# Editing a minibinder against a bacterial nucleotidyl transferase domain protein

The target is a bacterial protein containing a polymerase nucleotidyl transferase domain, and the sequence here may cover just one domain. Its binding site combines acidic and hydrophobic residues on strands with arginines and aromatic residues on helices.

Target sequence: MADVLTFPPVTDHLLVEVVRRILTIGSPFKIVLFGSHAKGTARPDSDLDLLIIEESDLPRYRRSGRYRRVLCGVFPAKDIIVWTPQEVEEWKAVPNAFISTVLAEGKLLYER

Starting binder, a helical design of 84 residues: SKKKKERYKKEFKSMSKKVKEVLENNEKLSASEYDKYLFAWELAGNSIDEVIKELMKEAASYLLEYAKKTGKEKDIKDFEDFLQ

Modelled complex:
């Protein structure tokens, strides 16, 4: 149901565009917004924090580069993490793991 | 972004200190501690800030030594790739 029959115009449209761009180059199972934007505490200069869940043969720290490139020109700056579904399942049960926080506080933007 | 950079700096300094102590005392990190450090290091990999990159290199050098002592083959390759 729409919030008091209004839509947050720029932020929601931006997130739809972010998802569209990611899908032009990747095959994620899920895209999750986390951090301050997901919690509603973002400041104007806050990064857009994204978790992308997809299959990858790359080392974790190398997976986000192509997504940063496809989102070039989208403001604000992005902090992108890319994990495989197996990594998500392995760490979901680990107490105090960062993935547990992301899944608890995050907002699902896309799911296959 | 400035608040996020300060958080990363604090986290990496704490991580490096802890892993160094564990190595010096011939101890082990709990699985959750190690996974938390790995994740924090990977998350900061999006940063181009030079201070953060240097702190990441320092943390990676201790994590690499730890990974070698504990037989974590994939992590060894990842840290060696980064430290080149």
């Amino acid at each position: 149901m729409a919030d008091v029959l209004t839509f947050p115009p720029v932020t929601d449209h931006l997130l739809v565009e972010v998802v569209r761009r990611i899908l032009t180059i990747g095959s994620p199972f899920k895209i999750v917004l986390f951090g301050s934007h997901a919690k509603g505490t973002a400041r104007p200069d806050s990064d857009l924090d994204l978790l992308i869940i997809e299959e990858s043969d790359l080392p974790r720290y190398r997976r986000s580069g192509r997504y940063r490139r496809v989102l070039c020109g989208v403001f604000p700056a992005k902090d992108i993490i890319v994990w495989t579904p197996q990594e998500v399942e392995e760490w979901k049960a680990v107490p105090n793991a960062f993935i547990s926080t992301v899944l608890a506080e995050g907002k699902l933007l896309y799911e296959r | 972004s400035k608040k996020k950079k300060e958080r990363y700096k604090k986290e990496f300094k704490s991580m490096s200190k802890k892993v160094k102590e564990v190595l010096e005392n011939n101890e082990k990190l709990s699985a959750s501690e190690y996974d938390k450090y790995l994740f924090a290091w990977e998350l900061a990999g999006n940063s181009i800030d030079e201070v953060i990159k240097e702190l990441m290199k320092e943390a990676a050098s201790y994590l690499l030594e730890y990974a070698k002592k504990t037989g974590k083959e994939k992590d060894i390759k990842d840290f060696e790739d980064f430290l080149q």

At the start, binder helix 1 offers K4 to the target's acidic D47, D49 and D79. Helix 2 runs across the site, touching target residues that include R60, Y61, I81, W91 and F98, while helix 4 meets target P59, Y61 and R62. All structures and outcomes here come from computational predictions of the interface, not from measurements.

## S1Y

What does a tyrosine at the binder's first position do? By the model, S1Y makes binding less likely. The original serine sits in a loop and only grazes target D45 and D47. The variant cannot be placed reliably on the target, so contacts do not explain the drop.

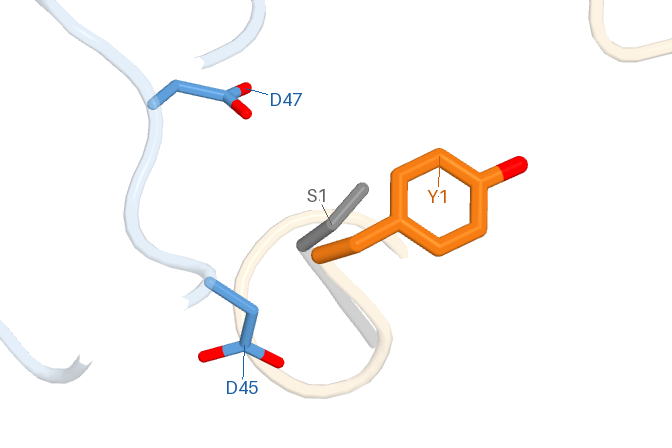
S1Y laid onto the earlier design's pose near target D45 and D47, with the old side chain gray, the new one orange and target residues blue. Only one of the repeated predictions is pictured each time, with dashes for its possible hydrogen bonds; some don't hold up in repeat predictions, and the text doesn't count them.

## N46E

How does an acid fare at position 46 of helix 2? N46E leaves the predicted chance of binding about the same. The asparagine hydrogen-bonds to target S64 and the backbone of I80, whereas the glutamate lies against target Y61 and forms a salt bridge with R62. One set of polar contacts seems to stand in for another, and the edit is not kept.

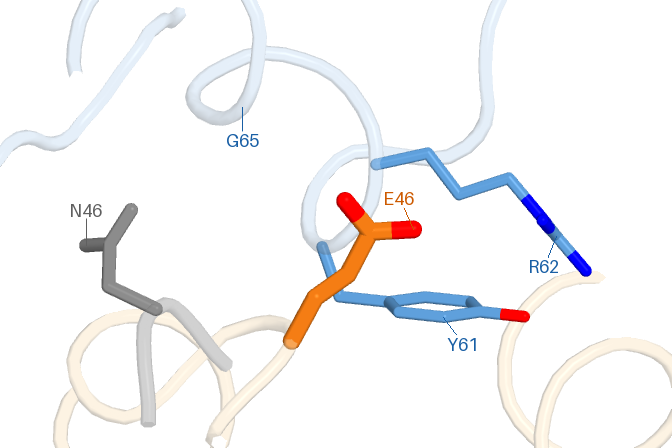
N46E with target Y61, R62 and G65, the old binder laid onto the new pose.

## K36F/D81L

What if two charged residues become hydrophobic? The model finds K36F/D81L less likely to bind. Binder K36, in helix 2, has no steady partner, but D81, in helix 4, hydrogen-bonds to target Y61 and pairs with R62. Leucine can do neither, which may be the cost, though the new pose is uncertain and either edit could be responsible.

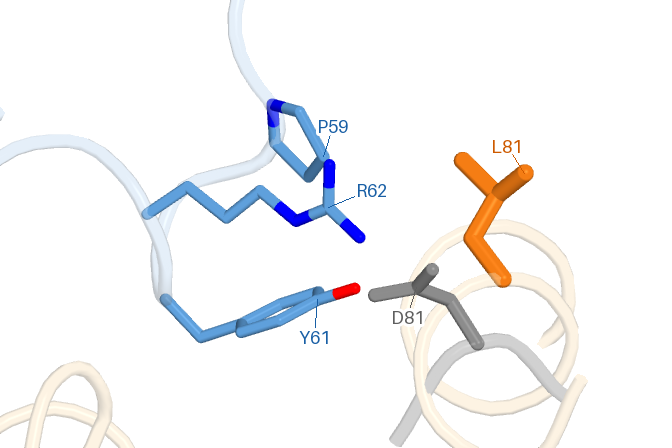
D81L beside target P59, Y61 and R62.

## E42W

Can tryptophan replace a glutamate in helix 2? With E42W, predicted binding becomes less likely. Binder E42 rests against target R60 and forms a salt bridge with it. No dependable pose emerges for the variant, but losing that charge pair while adding bulk is a plausible cause.

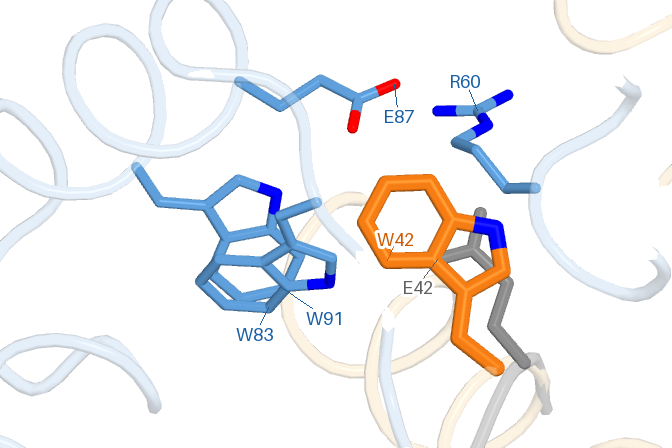
E42W among target R60, W83, E87 and W91.

## L38D/D78V

What happens when helix 2 gains an acid and helix 4 loses one? L38D/D78V is less likely to bind, by the model. Binder L38 only brushes target R60, and binder D78 sits against target P59. An aspartate near an arginine might look attractive, but the variant's placement is too uncertain to show any pairing.

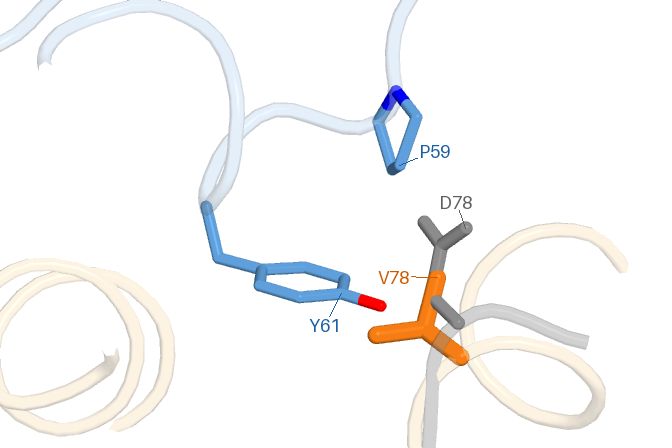
D78V next to target P59 and Y61.

## N46R/D78T

How do arginine in helix 2 and threonine in helix 4 work together? N46R/D78T lowers the modelled chance of binding. Arginine may be too long to reproduce binder N46's hydrogen bonds to target S64 and I80, while threonine removes the charge beside target P59. Without a trustworthy pose, both explanations remain guesses.

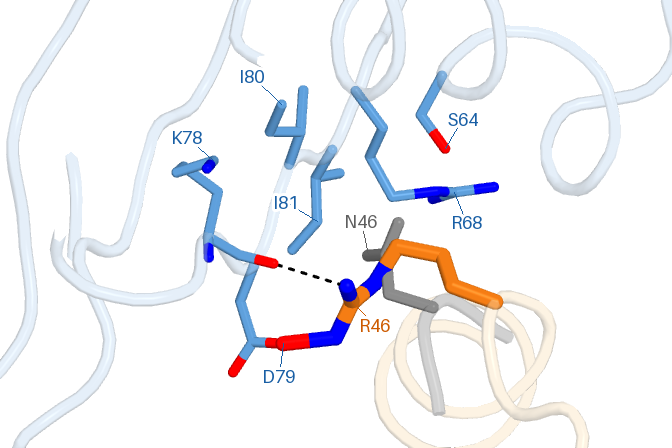
N46R with target S64, R68, K78, D79, I80 and I81.

## K4E/D78H

What follows from a charge reversal in helix 1 plus a histidine in helix 4? The model rates K4E/D78H less likely to bind. Binder K4 forms salt bridges with target D47, D49 and D79, which would be expected to repel a glutamate. The pose is unresolved, however, and the histidine replacing the aspartate beside target P59 may contribute.

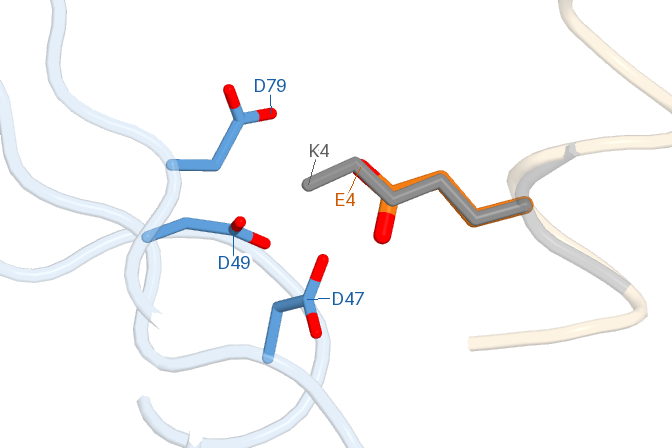
K4E laid onto the earlier design's pose, with target D47, D49 and D79.

## L38E/D78L

What about glutamate at binder position 38 with leucine at 78? Binding is predicted to be less likely for L38E/D78L. The residues replaced touch target R60 lightly and lean on target P59, respectively, and their successors cannot be located with confidence. This echoes L38D/D78V, again without separating the two positions.

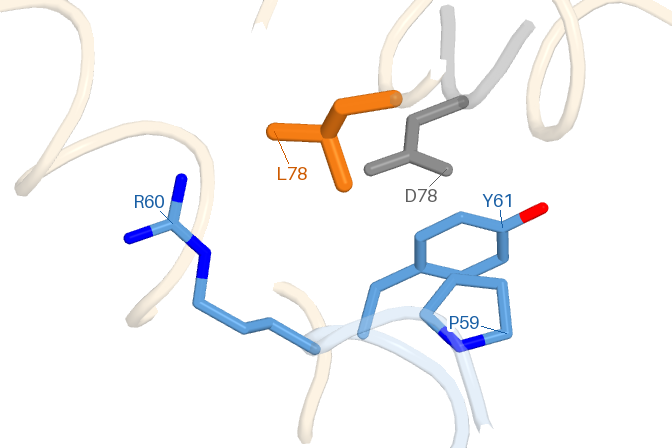
D78L near target P59, R60 and Y61.

## F39Y

Does adding a hydroxyl to the ring at position 39 matter? F39Y is about as likely to bind as the best design so far, by the model. In helix 2, the phenylalanine contacts target I81 and F98. Tyrosine keeps only F98, while binder D35 picks up target A97. These shifts may offset each other, and the phenylalanine stays.

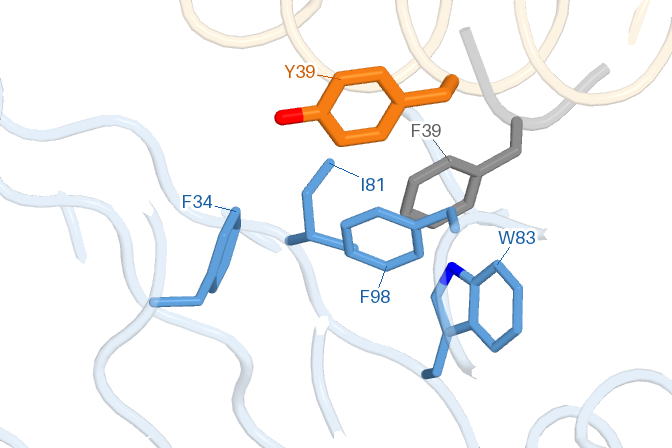
F39Y among target F34, I81, W83 and F98.

## S1D/K4R

How does the binder respond to aspartate at its tip and arginine in helix 1? S1D/K4R comes out less likely to bind in the model. Arginine preserves the charge that binder K4 presents to target D47, D49 and D79, but changes its shape. The new aspartate could also be repelled by target D45 and D47. No reliable pose distinguishes these possibilities.

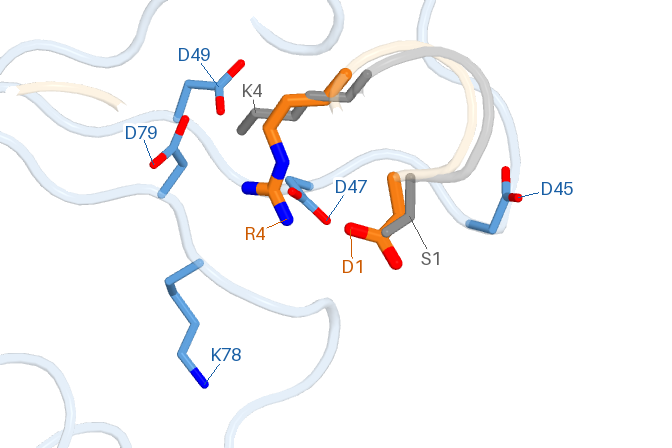
S1D/K4R laid onto the earlier design's pose, with target D45, D47, D49, K78 and D79.

## S1N/N46L

What comes of asparagine at the first position and leucine in helix 2? The computed likelihood of binding falls with S1N/N46L. Leucine's side chain cannot make binder N46's hydrogen bonds to target S64 and I80. That loss may matter, but the variant's position is unclear, and the edit near target D45 and D47 could share the blame.

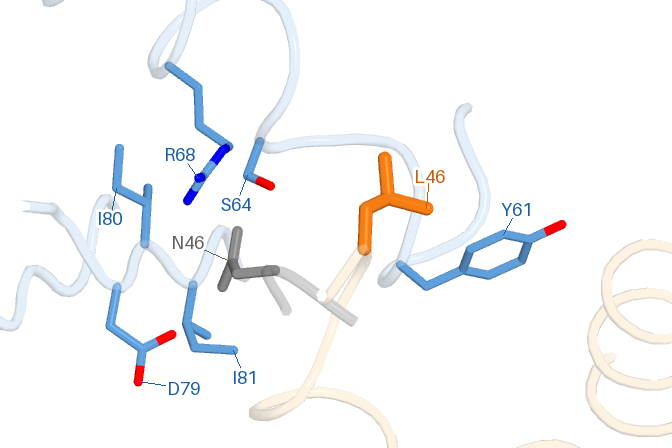
N46L laid onto the earlier design's pose, with target Y61, S64, R68, D79, I80 and I81.

## F82M

Does position 82 in helix 4 need a ring? F82M makes no appreciable difference to the predicted chance of binding. Binder F82 lies against target Y61 and hydrogen-bonds to it through the backbone. Methionine could in principle do both, although the pose is too doubtful to confirm it. The edit is not carried forward.

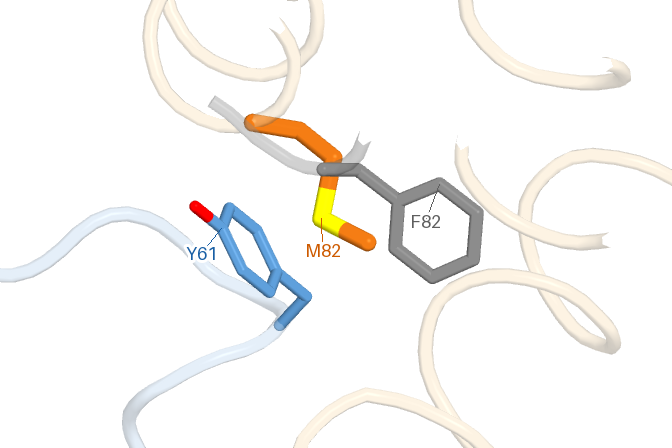
F82M beside target Y61.

## L43V/D81Q

What do a shorter side chain in helix 2 and a neutral one in helix 4 bring? L43V/D81Q makes the design less likely to bind, by the model. Valine may fall short of target D79 and I81, which binder L43 touches, and glutamine cannot keep binder D81's salt bridge to target R62. Both are inferences, since the variant has no settled placement.

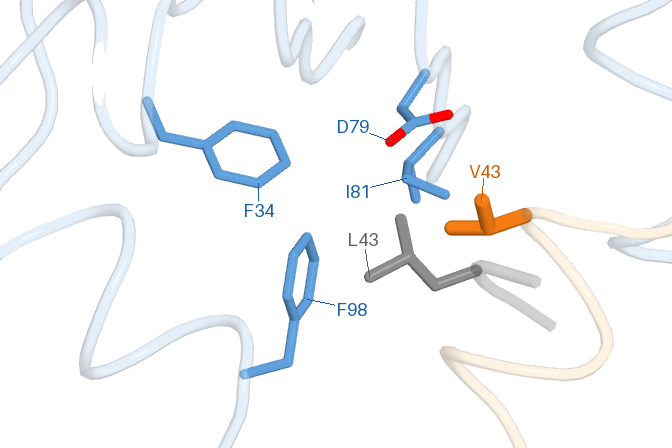
L43V with target F34, D79, I81 and F98.

## F39E/D78M

How does glutamate in helix 2 fare alongside methionine in helix 4? The model gives F39E/D78M a lower chance of binding. A charge probably suits target I81 and F98 poorly compared with the ring of binder F39. Still, the residue facing target P59 changes too, and the new contacts are unknown.

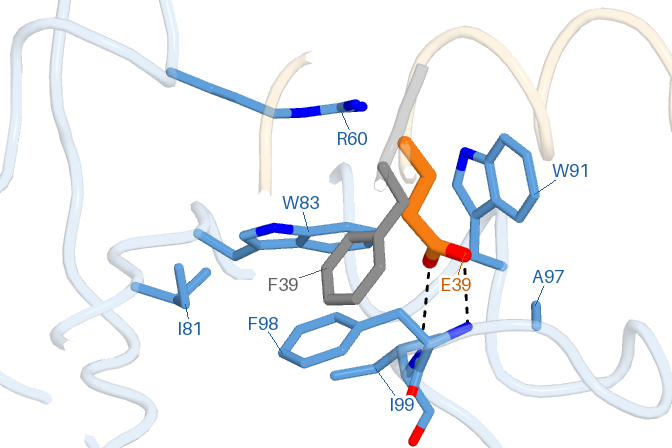
F39E amid target R60, I81, W83, W91, A97, F98 and I99.

## F39I/L43R

What if helix 2 takes an isoleucine and, one turn along, an arginine? F39I/L43R is more likely to bind, by the model, and replaces the starting sequence as the best design so far.

Binder I39 keeps contact with target F98 and trades I81 for W83. Binder R43 still lies against target D79 and I81, as leucine did, and adds salt bridges to D49 and D79, while binder K4 loses its bridge to D79. Arginine seems suited to this boundary, with a hydrocarbon stem for packing and a charged tip for the acids. Neither edit is tested alone, so the credit belongs to the pair.

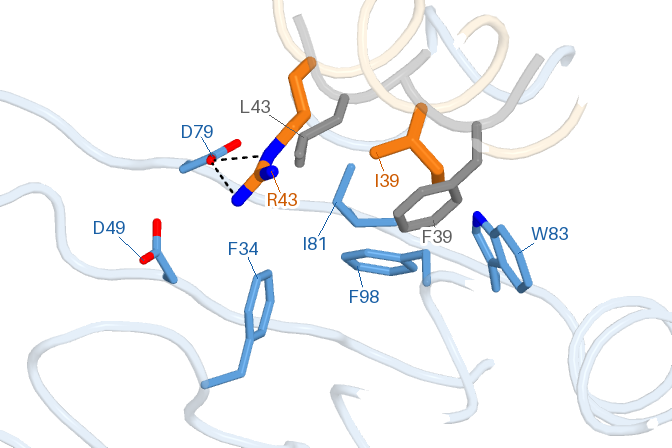
F39I/L43R with target F34, D49, D79, I81, W83 and F98.

## G45S

What does a small side chain do in place of glycine in helix 2? G45S raises the predicted likelihood of binding and joins the best design so far. Glycine scarcely reaches target Y61, whereas serine rests against it. Serine may fill a small gap, and replacing a flexible glycine may also steady the helix.

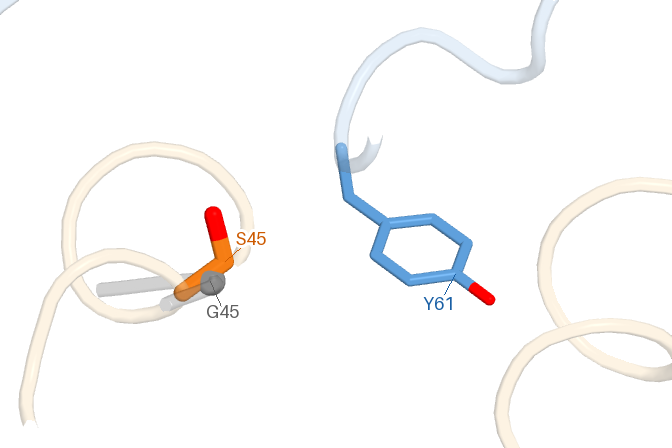
G45S next to target Y61.

## D78I

How does isoleucine alone do at position 78 of helix 4? By the model, D78I is far less likely to bind, so the aspartate stays. The side chain's contact shifts from target P59 to Y61. Binder D81 loses its packing against both, binder K74 loses a salt bridge to target E87, and binder K3 comes near the like-charged target R43.

These changes suggest that the aspartate helps seat helix 4. Its removal may also have contributed to the decline in each earlier paired edit at this position.

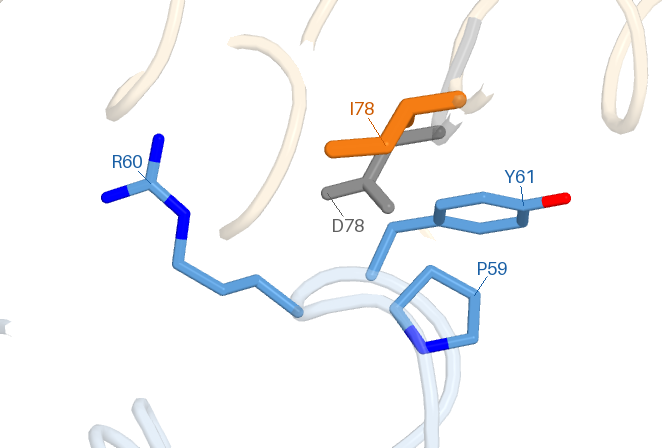
D78I with target P59, R60 and Y61.

## A31G/D35S

What happens when two residues early in helix 2 shrink? The model judges A31G/D35S more likely to bind, and both edits are kept. Binder A31 skims target W91 and V94, and glycine skims only V94. Binder S35 retains the contact with target W91 and hydrogen-bonds to N96, giving up the aspartate's contacts with A97 and the F98 backbone.

Elsewhere, binder K36, I39 and R43 gain contacts with target N96, I99 and F98, respectively, while binder E42 and R43 leave target I81. The smaller residues may let the helix settle toward this part of the site, though their separate effects are unknown.

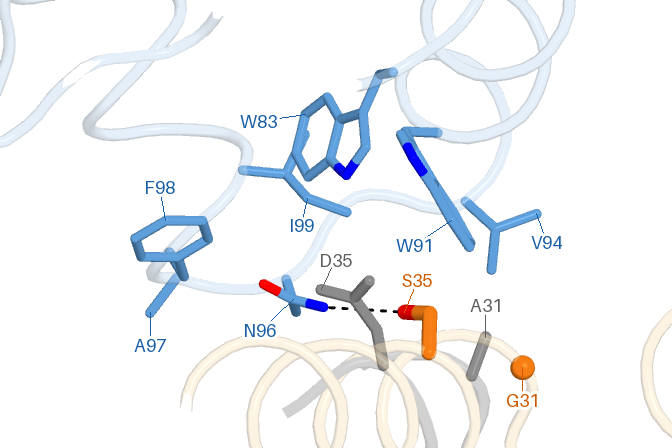
A31G/D35S with target W83, W91, V94, N96, A97, F98 and I99.

## A31G/D35S/F39I/L43R/G45S

The best design overall carries these five edits. It is predicted to be far more likely to bind than the start, and its interface is modelled with confidence.

Final sequence: SKKKKERYKKEFKSMSKKVKEVLENNEKLSGSEYSKYLIAWERASNSIDEVIKELMKEAASYLLEYAKKTGKEKDIKDFEDFLQ

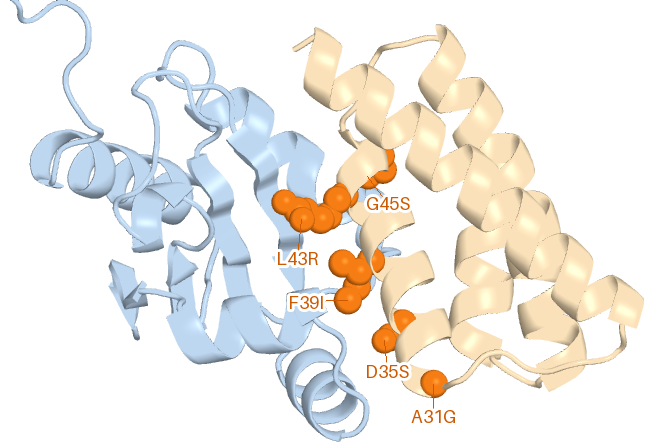
The whole final complex, with the target pale blue, the binder pale orange and side chains that differ from the start as orange spheres.

## What this target wants from a binder

The predictions favor a hydrophobic center on helix 2, flanked by matched charges. Binder I39 nestles among target W83, W91, F98 and I99, binder R43 pairs with target D49 and D79, and binder E42 pairs with target R60. Small polar serines suit binder position 35, beside target W91 and N96 and accompanied by glycine at 31, and position 45, against target Y61. Binder position 46 accepts asparagine or glutamate.

Around that helix, the predictions favor keeping binder K4 near target D47, binder D78 against target P59, and binder D81 with target Y61 and R62. Position 82 tolerates phenylalanine or methionine.

The clearest binder edit to avoid is D78I, followed by E42W and S1Y. Paired edits also argue, less directly, against acids at binder positions 4, 38 and 39, arginine or leucine at 46, and loss of the charge at 81.